The starting design is a 124-residue nanobody that sits against a mostly helical face of its target, a bacterial HTH deoR-type domain-containing protein. All structures and binding outcomes here are computed, not measured.

Target: MKPSTHRMLTRIKSVYMYISEKGTVTTQELVDEFGTTPRTIQRDLNVLLYNDLVRSPSKGKWTTTNKKVRISS

Starting design: EVQLVESGGGLVQPGGSLRLSCAASGFTFSKYNMGWFRQAPGQEREFVALIYHYGGPTDYSDSAKGRFTISRDNAKNTVYLQMNSLKPEDTGVYFCAAKRGYDGVDEPEEMDYWGQGTQVTVSS

Co-folded model of the target and the binder:
């Protein structure tokens, strides 16, 4: 696995865990928390969405699904 | 005003262990991704380990994976590097670094703050 791809997947775990702990968050809340752009956050959200780890209950809002994931190293 | 102060370096025999600490002040620690980099004489500063600001995800260089563990304690504004199974090739100055945002978190040029470094020497 290329280092940049691995780091991208690890970064996305941080976003997932934030959503999981907060319940429901907006895209802007993620932008503010992670100190990045809306485009970068939306890209990460799309990866999570594609993997059925998050869903959008309404426009601009995000929550986790019931799919179980292993959080530990 | 921003300070990153590394400690815990020293001389150790091959196969030994060291635990590095980095005490941070002057910024909102919980919002920053934290990393460790190292530099051997005549070499460029290289990535060793990273811990993201939220949730505990970590990443490692190929040489560190399986032997080193990064962790953080937000209540103490401190990041740690546990180094096990040390080899002579691990010898160098170890730097703590902080980055707001997560593009380029393994790139020395993208770090917002640096510590002054702590020497680690692995020798018989």
């Amino acid at each position: 696995m290329k280092p940049s791809t691995h780091r991208m997947l690890t970064r996305i775990k941080s976003v997932y865990m934030y959503i999981s702990e907060k319940g429901t968050v907006t895209t802007q809340e993620l932008v503010d928390e992670f100190g990045t752009t809306p485009r970068t956050i939306q890209r990460d959200l799309n990866v999570l969405l594609y993997n059925d780890l998050v869903r959008s209950p309404s426009k601009g809002k995000w929550t986790t699904t019931n799919k179980k994931v292993r959080i530990s190293s | 005003e921003v300070q990153l102060v590394e400690s815990g370096g020293g001389l150790v025999q091959p196969g030994g262990s060291l635990r590095l600490s980095c005490a941070a002040s002057g910024f909102t620690f919980s919002k920053y991704n934290m990393g460790w980099f190292r530099q051997a004489p005549g070499q460029e500063r290289e990535f060793v380990a990273l811990i993201y600001h939220y949730g505990g995800p970590t990443d490692y260089s190929d040489s560190a994976k399986g032997r080193f563990t990064i962790s953080r304690d937000n209540a103490k504004n401190t990041v740690y590097l546990q180094m096990n199974s040390l080899k002579p090739e691990d010898t160098g100055v170890y730097f703590c670094a902080a980055k707001r945002g997560y593009d380029g978190v393994d790139e020395p040029e993208e770090m917002d703050y640096w510590g002054q470094g702590t020497q680690v020497t692995v020798s018989s």

Numbering runs sequentially along each chain, without an antibody scheme. The binder's CDR2 lies along the target helix bearing Thr10, Ser14 and Met17, while CDR3 reaches target Arg11 and Phe34. Binder Asp59 and Asp106 form salt bridges with target Arg7, and binder Lys31 pairs with target Glu33.

Trial 1 is G101P, at a CDR3 glycine that only brushes target Phe34 and Gly35. The replacement is predicted to make the nanobody bind worse. No reliable pose emerges; perhaps the loop needs a backbone conformation that proline cannot adopt.

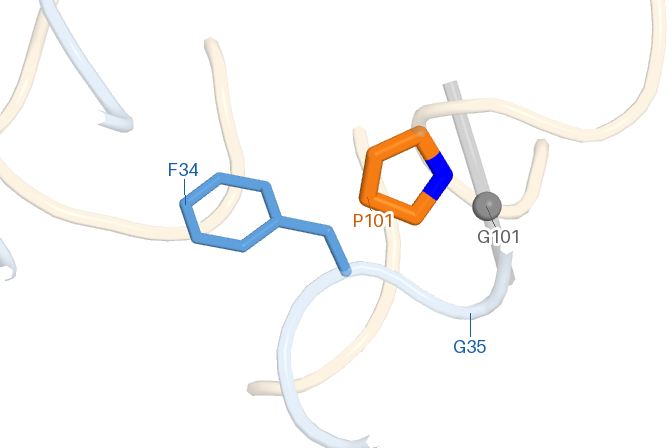
G101P beside target Phe34 and Gly35, with the old residue gray, the new one orange and the target's residues blue. Here and below, any dashes link polar atoms that lie close in one sampled model; the discussion ignores those that don't recur across predictions.

Trial 2, Y102H, changes the CDR3 tyrosine that rests against target Arg11, Val15, Phe34 and Thr40 and hydrogen-bonds to Asp44. The variant is expected to bind about as well as the running best, which remains the starting design. Histidine contacts target Arg11, Phe34 and Thr36 and hydrogen-bonds to the backbones of Arg11 and Phe34. A smaller polar ring apparently compensates for the lost contacts.

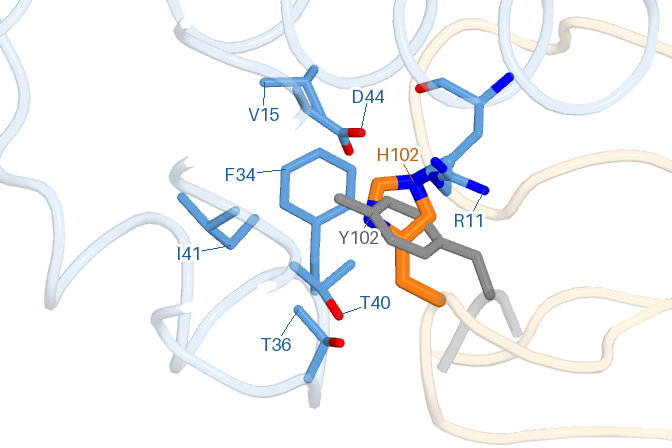
Y102H among target residues including Arg11, Phe34, Thr36 and Asp44.

Trial 3, Y102E, puts a carboxylate in place of that same ring. This is a predicted loss for binding. The pose is uncertain, but glutamate lacks the flat surface that tyrosine and histidine share, and target Asp44 may repel it.

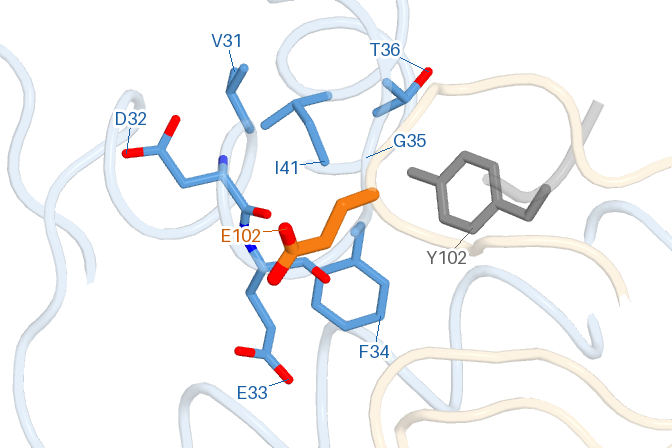
Y102E laid onto the earlier design's pose, near target Glu33, Phe34 and Thr36.

Trial 4 is P57L in CDR2, where proline lies against target Thr10, Lys13, Ser14 and Met17. Given this replacement, binding is expected to improve, and Leu57 is carried forward. Leucine keeps those contacts and adds target Ser73. It probably covers the nonpolar parts of this patch more fully, though freeing the backbone could also help.

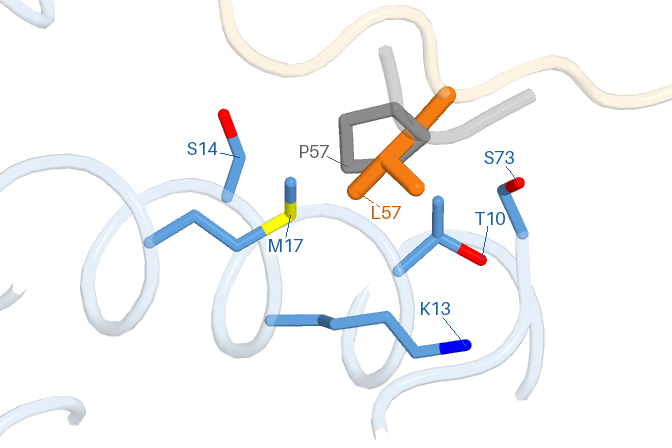
P57L with target Thr10, Lys13, Ser14, Met17 and Ser73.

Trial 5, D103A, changes a CDR3 aspartate that forms a salt bridge with target Arg11 and a hydrogen bond with Thr36. The prediction is weakened binding relative to the running best. Alanine makes no lasting contact, and binder Lys31 loses its bridge to target Glu33. The carboxylate seems to help anchor the loop.

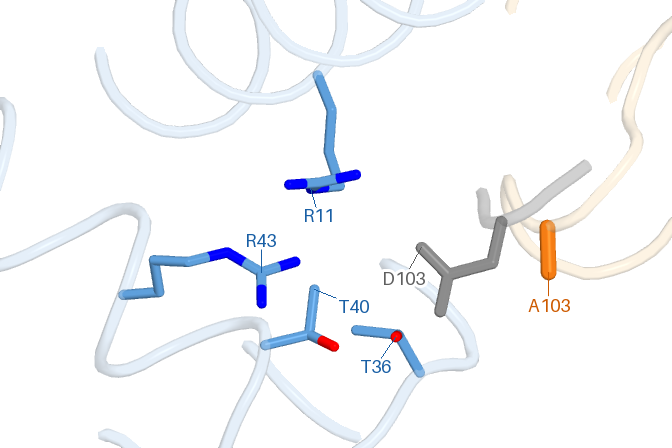
D103A with target Arg11, Thr36, Thr40 and Arg43.

Trial 6 is Y54L in CDR2. The tyrosine lies across target Met17, Tyr18 and Glu21, hydrogen-bonding to Glu21 and, through its backbone, to Ser14. Leucine makes the modelled binding worse. It touches only target Ser14 and Tyr18, and other contacts shift: binder Tyr52 lets go of target Arg7 and Arg11, while binder Arg100 takes over from Lys31 in pairing with target Glu33. Leucine presumably lacks the reach and polar tip this site favors.

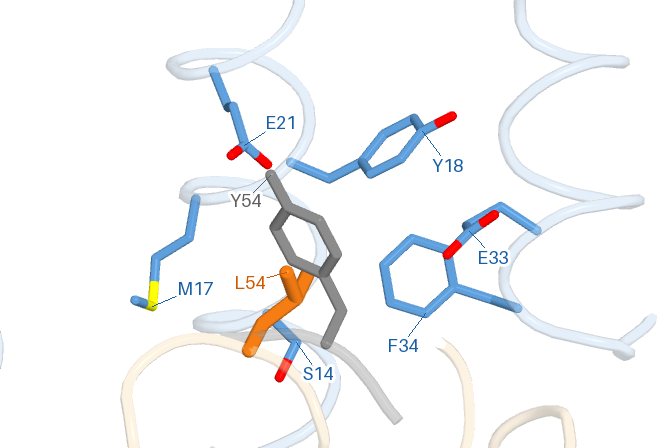
Y54L near target Ser14, Met17, Tyr18 and Glu21.

Trial 7, H53R, changes the neighboring histidine, which nestles against target Glu33 and Phe34 and hydrogen-bonds to the side chain and backbone of Glu33. The variant is predicted to bind less tightly than the running best. Arginine keeps the backbone bond and forms a salt bridge with Glu33, but the packing disappears, as do binder Lys31's bridge and some of binder Tyr52's contacts. Fit seems to matter more here than complementary charge.

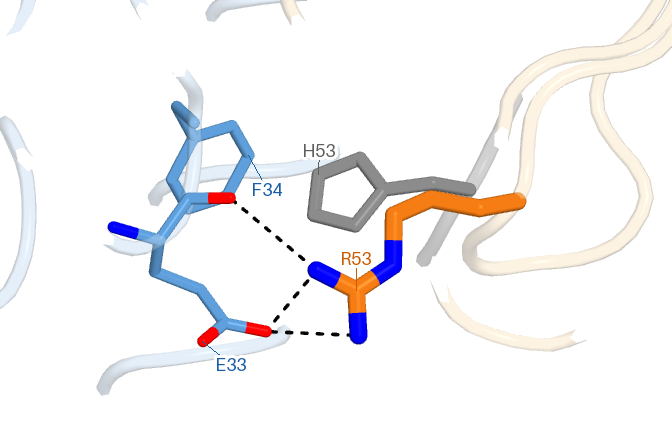
H53R beside target Glu33 and Phe34.

Trial 8, Y54S, puts a small polar residue where tyrosine spans target Met17, Tyr18 and Glu21. It is a large predicted loss for binding. There is no dependable pose, but a hydroxyl so close to the backbone is unlikely to reach Glu21, and nothing replaces the ring.

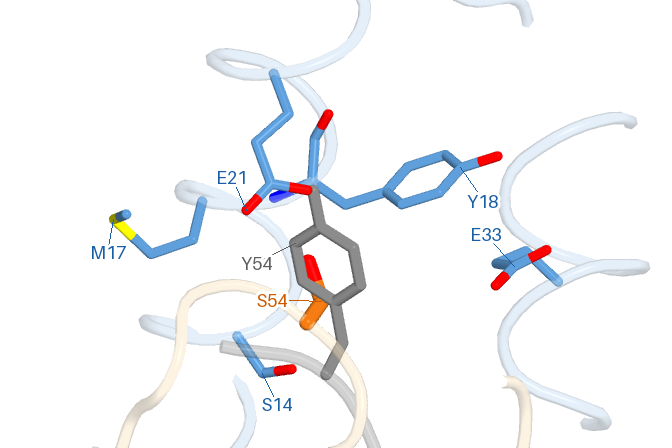
Y54S near target Ser14, Met17, Tyr18 and Glu21.

Trial 9 makes Y102E in the Leu57 background, where the tyrosine keeps its earlier partners and also touches target Thr36. Given this replacement, expected binding is greatly diminished. The binder again cannot be placed reliably, consistent with a preference for a ring over an acid between target Phe34 and Asp44.

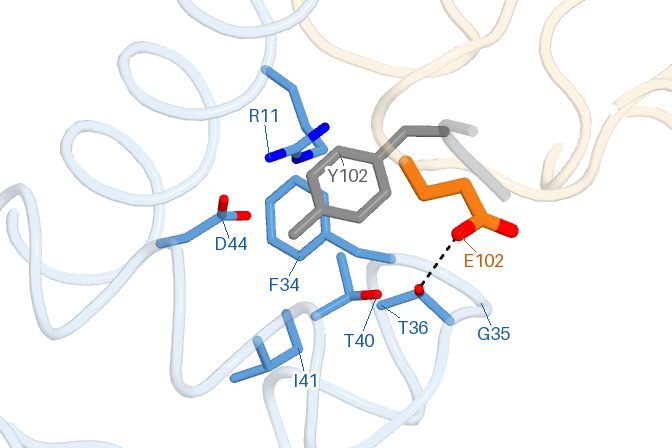
Y102E near target Arg11, Phe34, Thr36 and Asp44.

Trial 10, H53N, exchanges the imidazole against target Glu33 and Phe34 for an amide. Computed binding is weaker than for the running best. Asparagine preserves the hydrogen bonds to Glu33 but not the packing, although binder Tyr54 now touches target Phe34. Taken with arginine, this suggests that histidine's shape contributes something beyond its polar bonds.

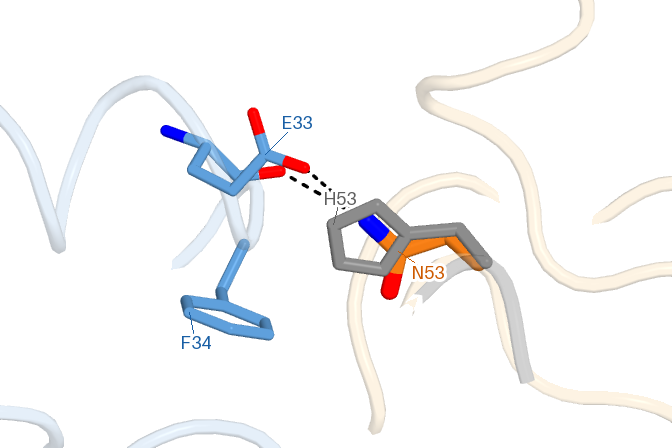
H53N beside target Glu33 and Phe34.

Trial 11, Y54N, tries an amide in place of the ring over target Met17 and Tyr18. It is predicted to make the nanobody bind far worse. No trustworthy pose results; like serine, asparagine can hydrogen-bond but is probably too short to cover this surface.

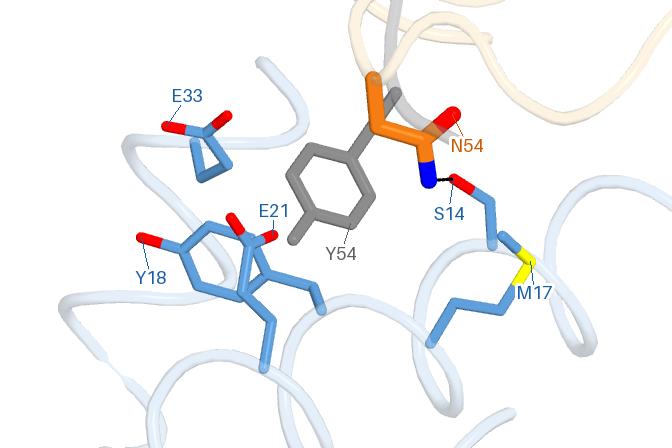
Y54N near target Ser14, Met17, Tyr18 and Glu21.

Trial 12, Y54M, offers the same patch a long, flexible, nonpolar side chain. The variant is expected to bind much less tightly than the running best. Its pose is unresolved, so contacts cannot explain why it fares worse than leucine. The series suggests that the site rewards tyrosine's combination of rigid ring and distant hydroxyl.

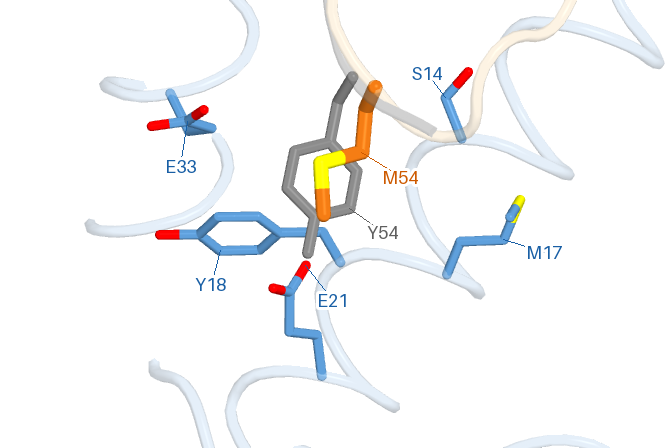
Y54M near target Ser14, Met17, Tyr18 and Glu21.

Trial 13, L57F, enlarges the leucine touching target Thr10, Lys13, Ser14, Met17 and Ser73. The replacement is predicted to be binding-neutral, and leucine stays. Phenylalanine retains these partners and adds target Ile71 and Ser72. Those lie at the chain's end, which may be too mobile to repay extra contact.

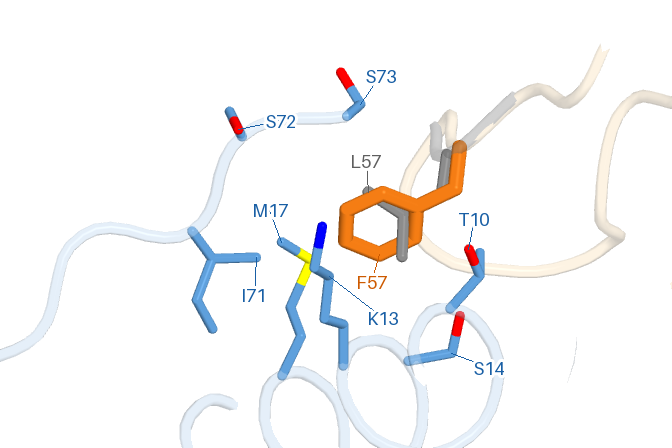
L57F with target Thr10, Lys13, Ser14, Met17 and Ile71 through Ser73.

Trial 14 is D59P in CDR2, where aspartate pairs with target Arg7 and hydrogen-bonds to His6 and Thr10. With proline there, binding is expected to fall sharply. No clear pose is found. Proline removes the charge and may also distort the strand, and either could be responsible.

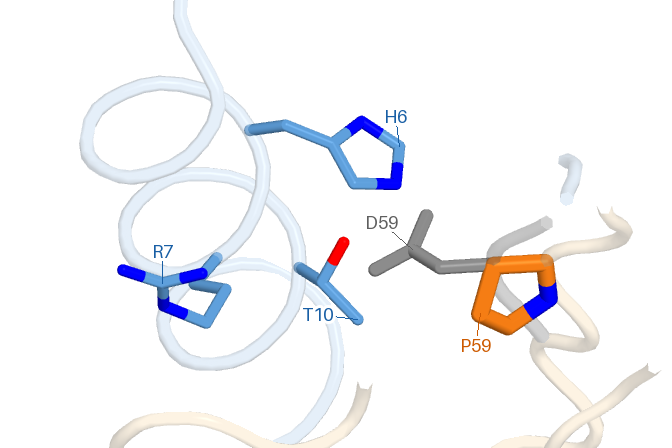
D59P with target His6, Arg7 and Thr10.

Trial 15, G55L, adds a side chain to a CDR2 glycine that grazes target Met17. The prediction is improved binding relative to the running best, so Leu55 joins Leu57. The new leucine settles against Met17, and binder Tyr54 gains packing against target Ser14 and hydrogen bonds to the backbones of Met17 and Tyr18. This closer fit seems to outweigh binder Tyr52 releasing target Arg7 and Arg11, and binder His53 leaving target Phe34.

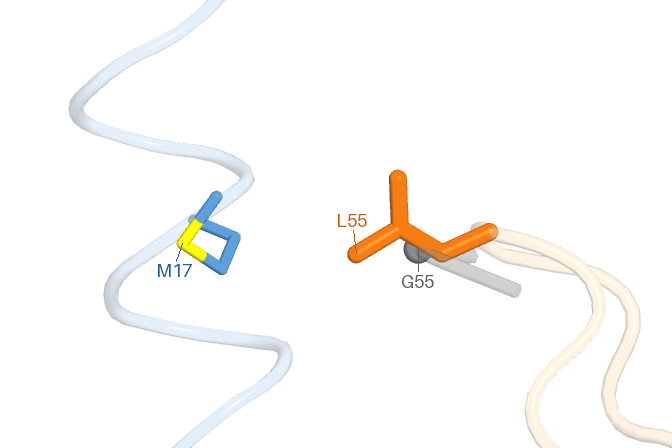
G55L beside target Met17.

Trial 16, D106E, lengthens the CDR3 aspartate that lies against target Arg7 and forms a salt bridge with it. This makes the modelled binding far worse. Glutamate keeps both interactions, so the contacts do not explain the result; accommodating the extra methylene might strain the loop.

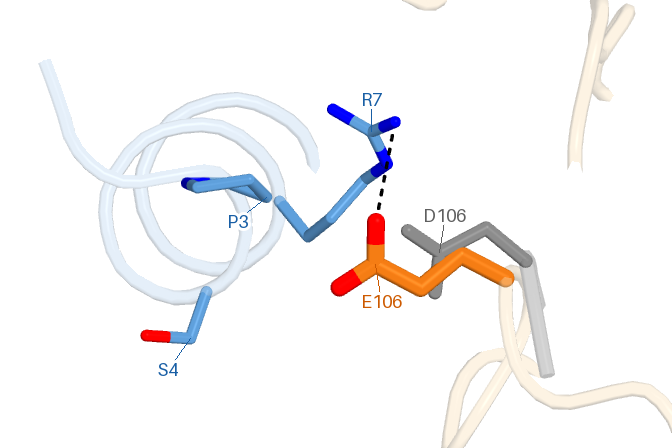
D106E with target Pro3, Ser4 and Arg7.

Trial 17, M111Y, changes a CDR3 methionine that has no persistent contact with the target. The variant is predicted to bind more tightly than the running best, and Tyr111 is kept. Tyrosine makes no lasting contact either, and binder Asp59 loses its hydrogen bond to target His6. The contacts leave the gain unexplained, though the ring could support CDR3's conformation.

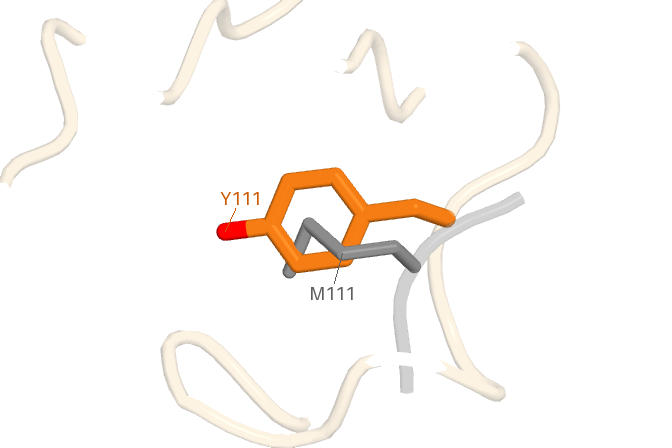
M111Y, with no target residue close enough to be drawn.

The best design overall is G55L/P57L/M111Y, predicted to bind far better than the start, with a confidently modelled interface.

Final design: EVQLVESGGGLVQPGGSLRLSCAASGFTFSKYNMGWFRQAPGQEREFVALIYHYLGLTDYSDSAKGRFTISRDNAKNTVYLQMNSLKPEDTGVYFCAAKRGYDGVDEPEEYDYWGQGTQVTVSS

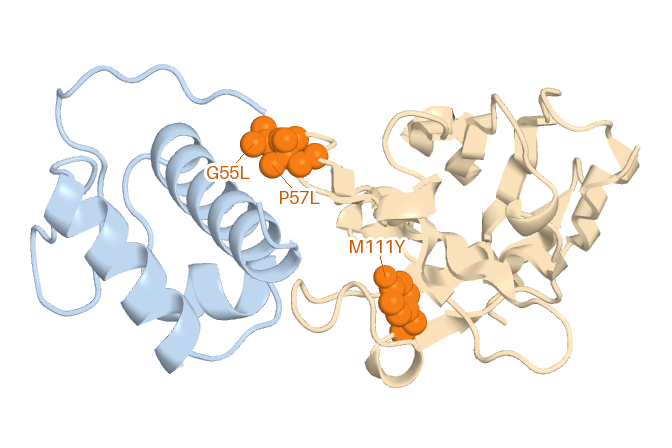
The final complex, with the target pale blue, the binder pale orange and the G55L/P57L/M111Y side chains as orange spheres.

For this target, the predictions favor a binder that covers the helix from Thr10 to Glu21 with substantial, largely nonpolar side chains. On the binder, that means tyrosine at 54 to span target Met17, Tyr18 and Glu21, leucine at 55 against Met17, and leucine or phenylalanine at 57. Near target Glu33 and Phe34, they favor rings: histidine at binder position 53, and tyrosine or histidine at 102. Binder aspartates complete the interface, 59 and 106 pairing with target Arg7 and 103 bonding to target Thr36. Tyrosine at binder position 111 appears to help indirectly.

The predictions argue against proline at binder positions 59 and 101, giving up the rings at 53, 54 or 102, and trimming Asp103 to alanine. They also caution against trusting charge alone: arginine at 53 and glutamate at 106 each make a plausible salt bridge, yet both lower predicted binding.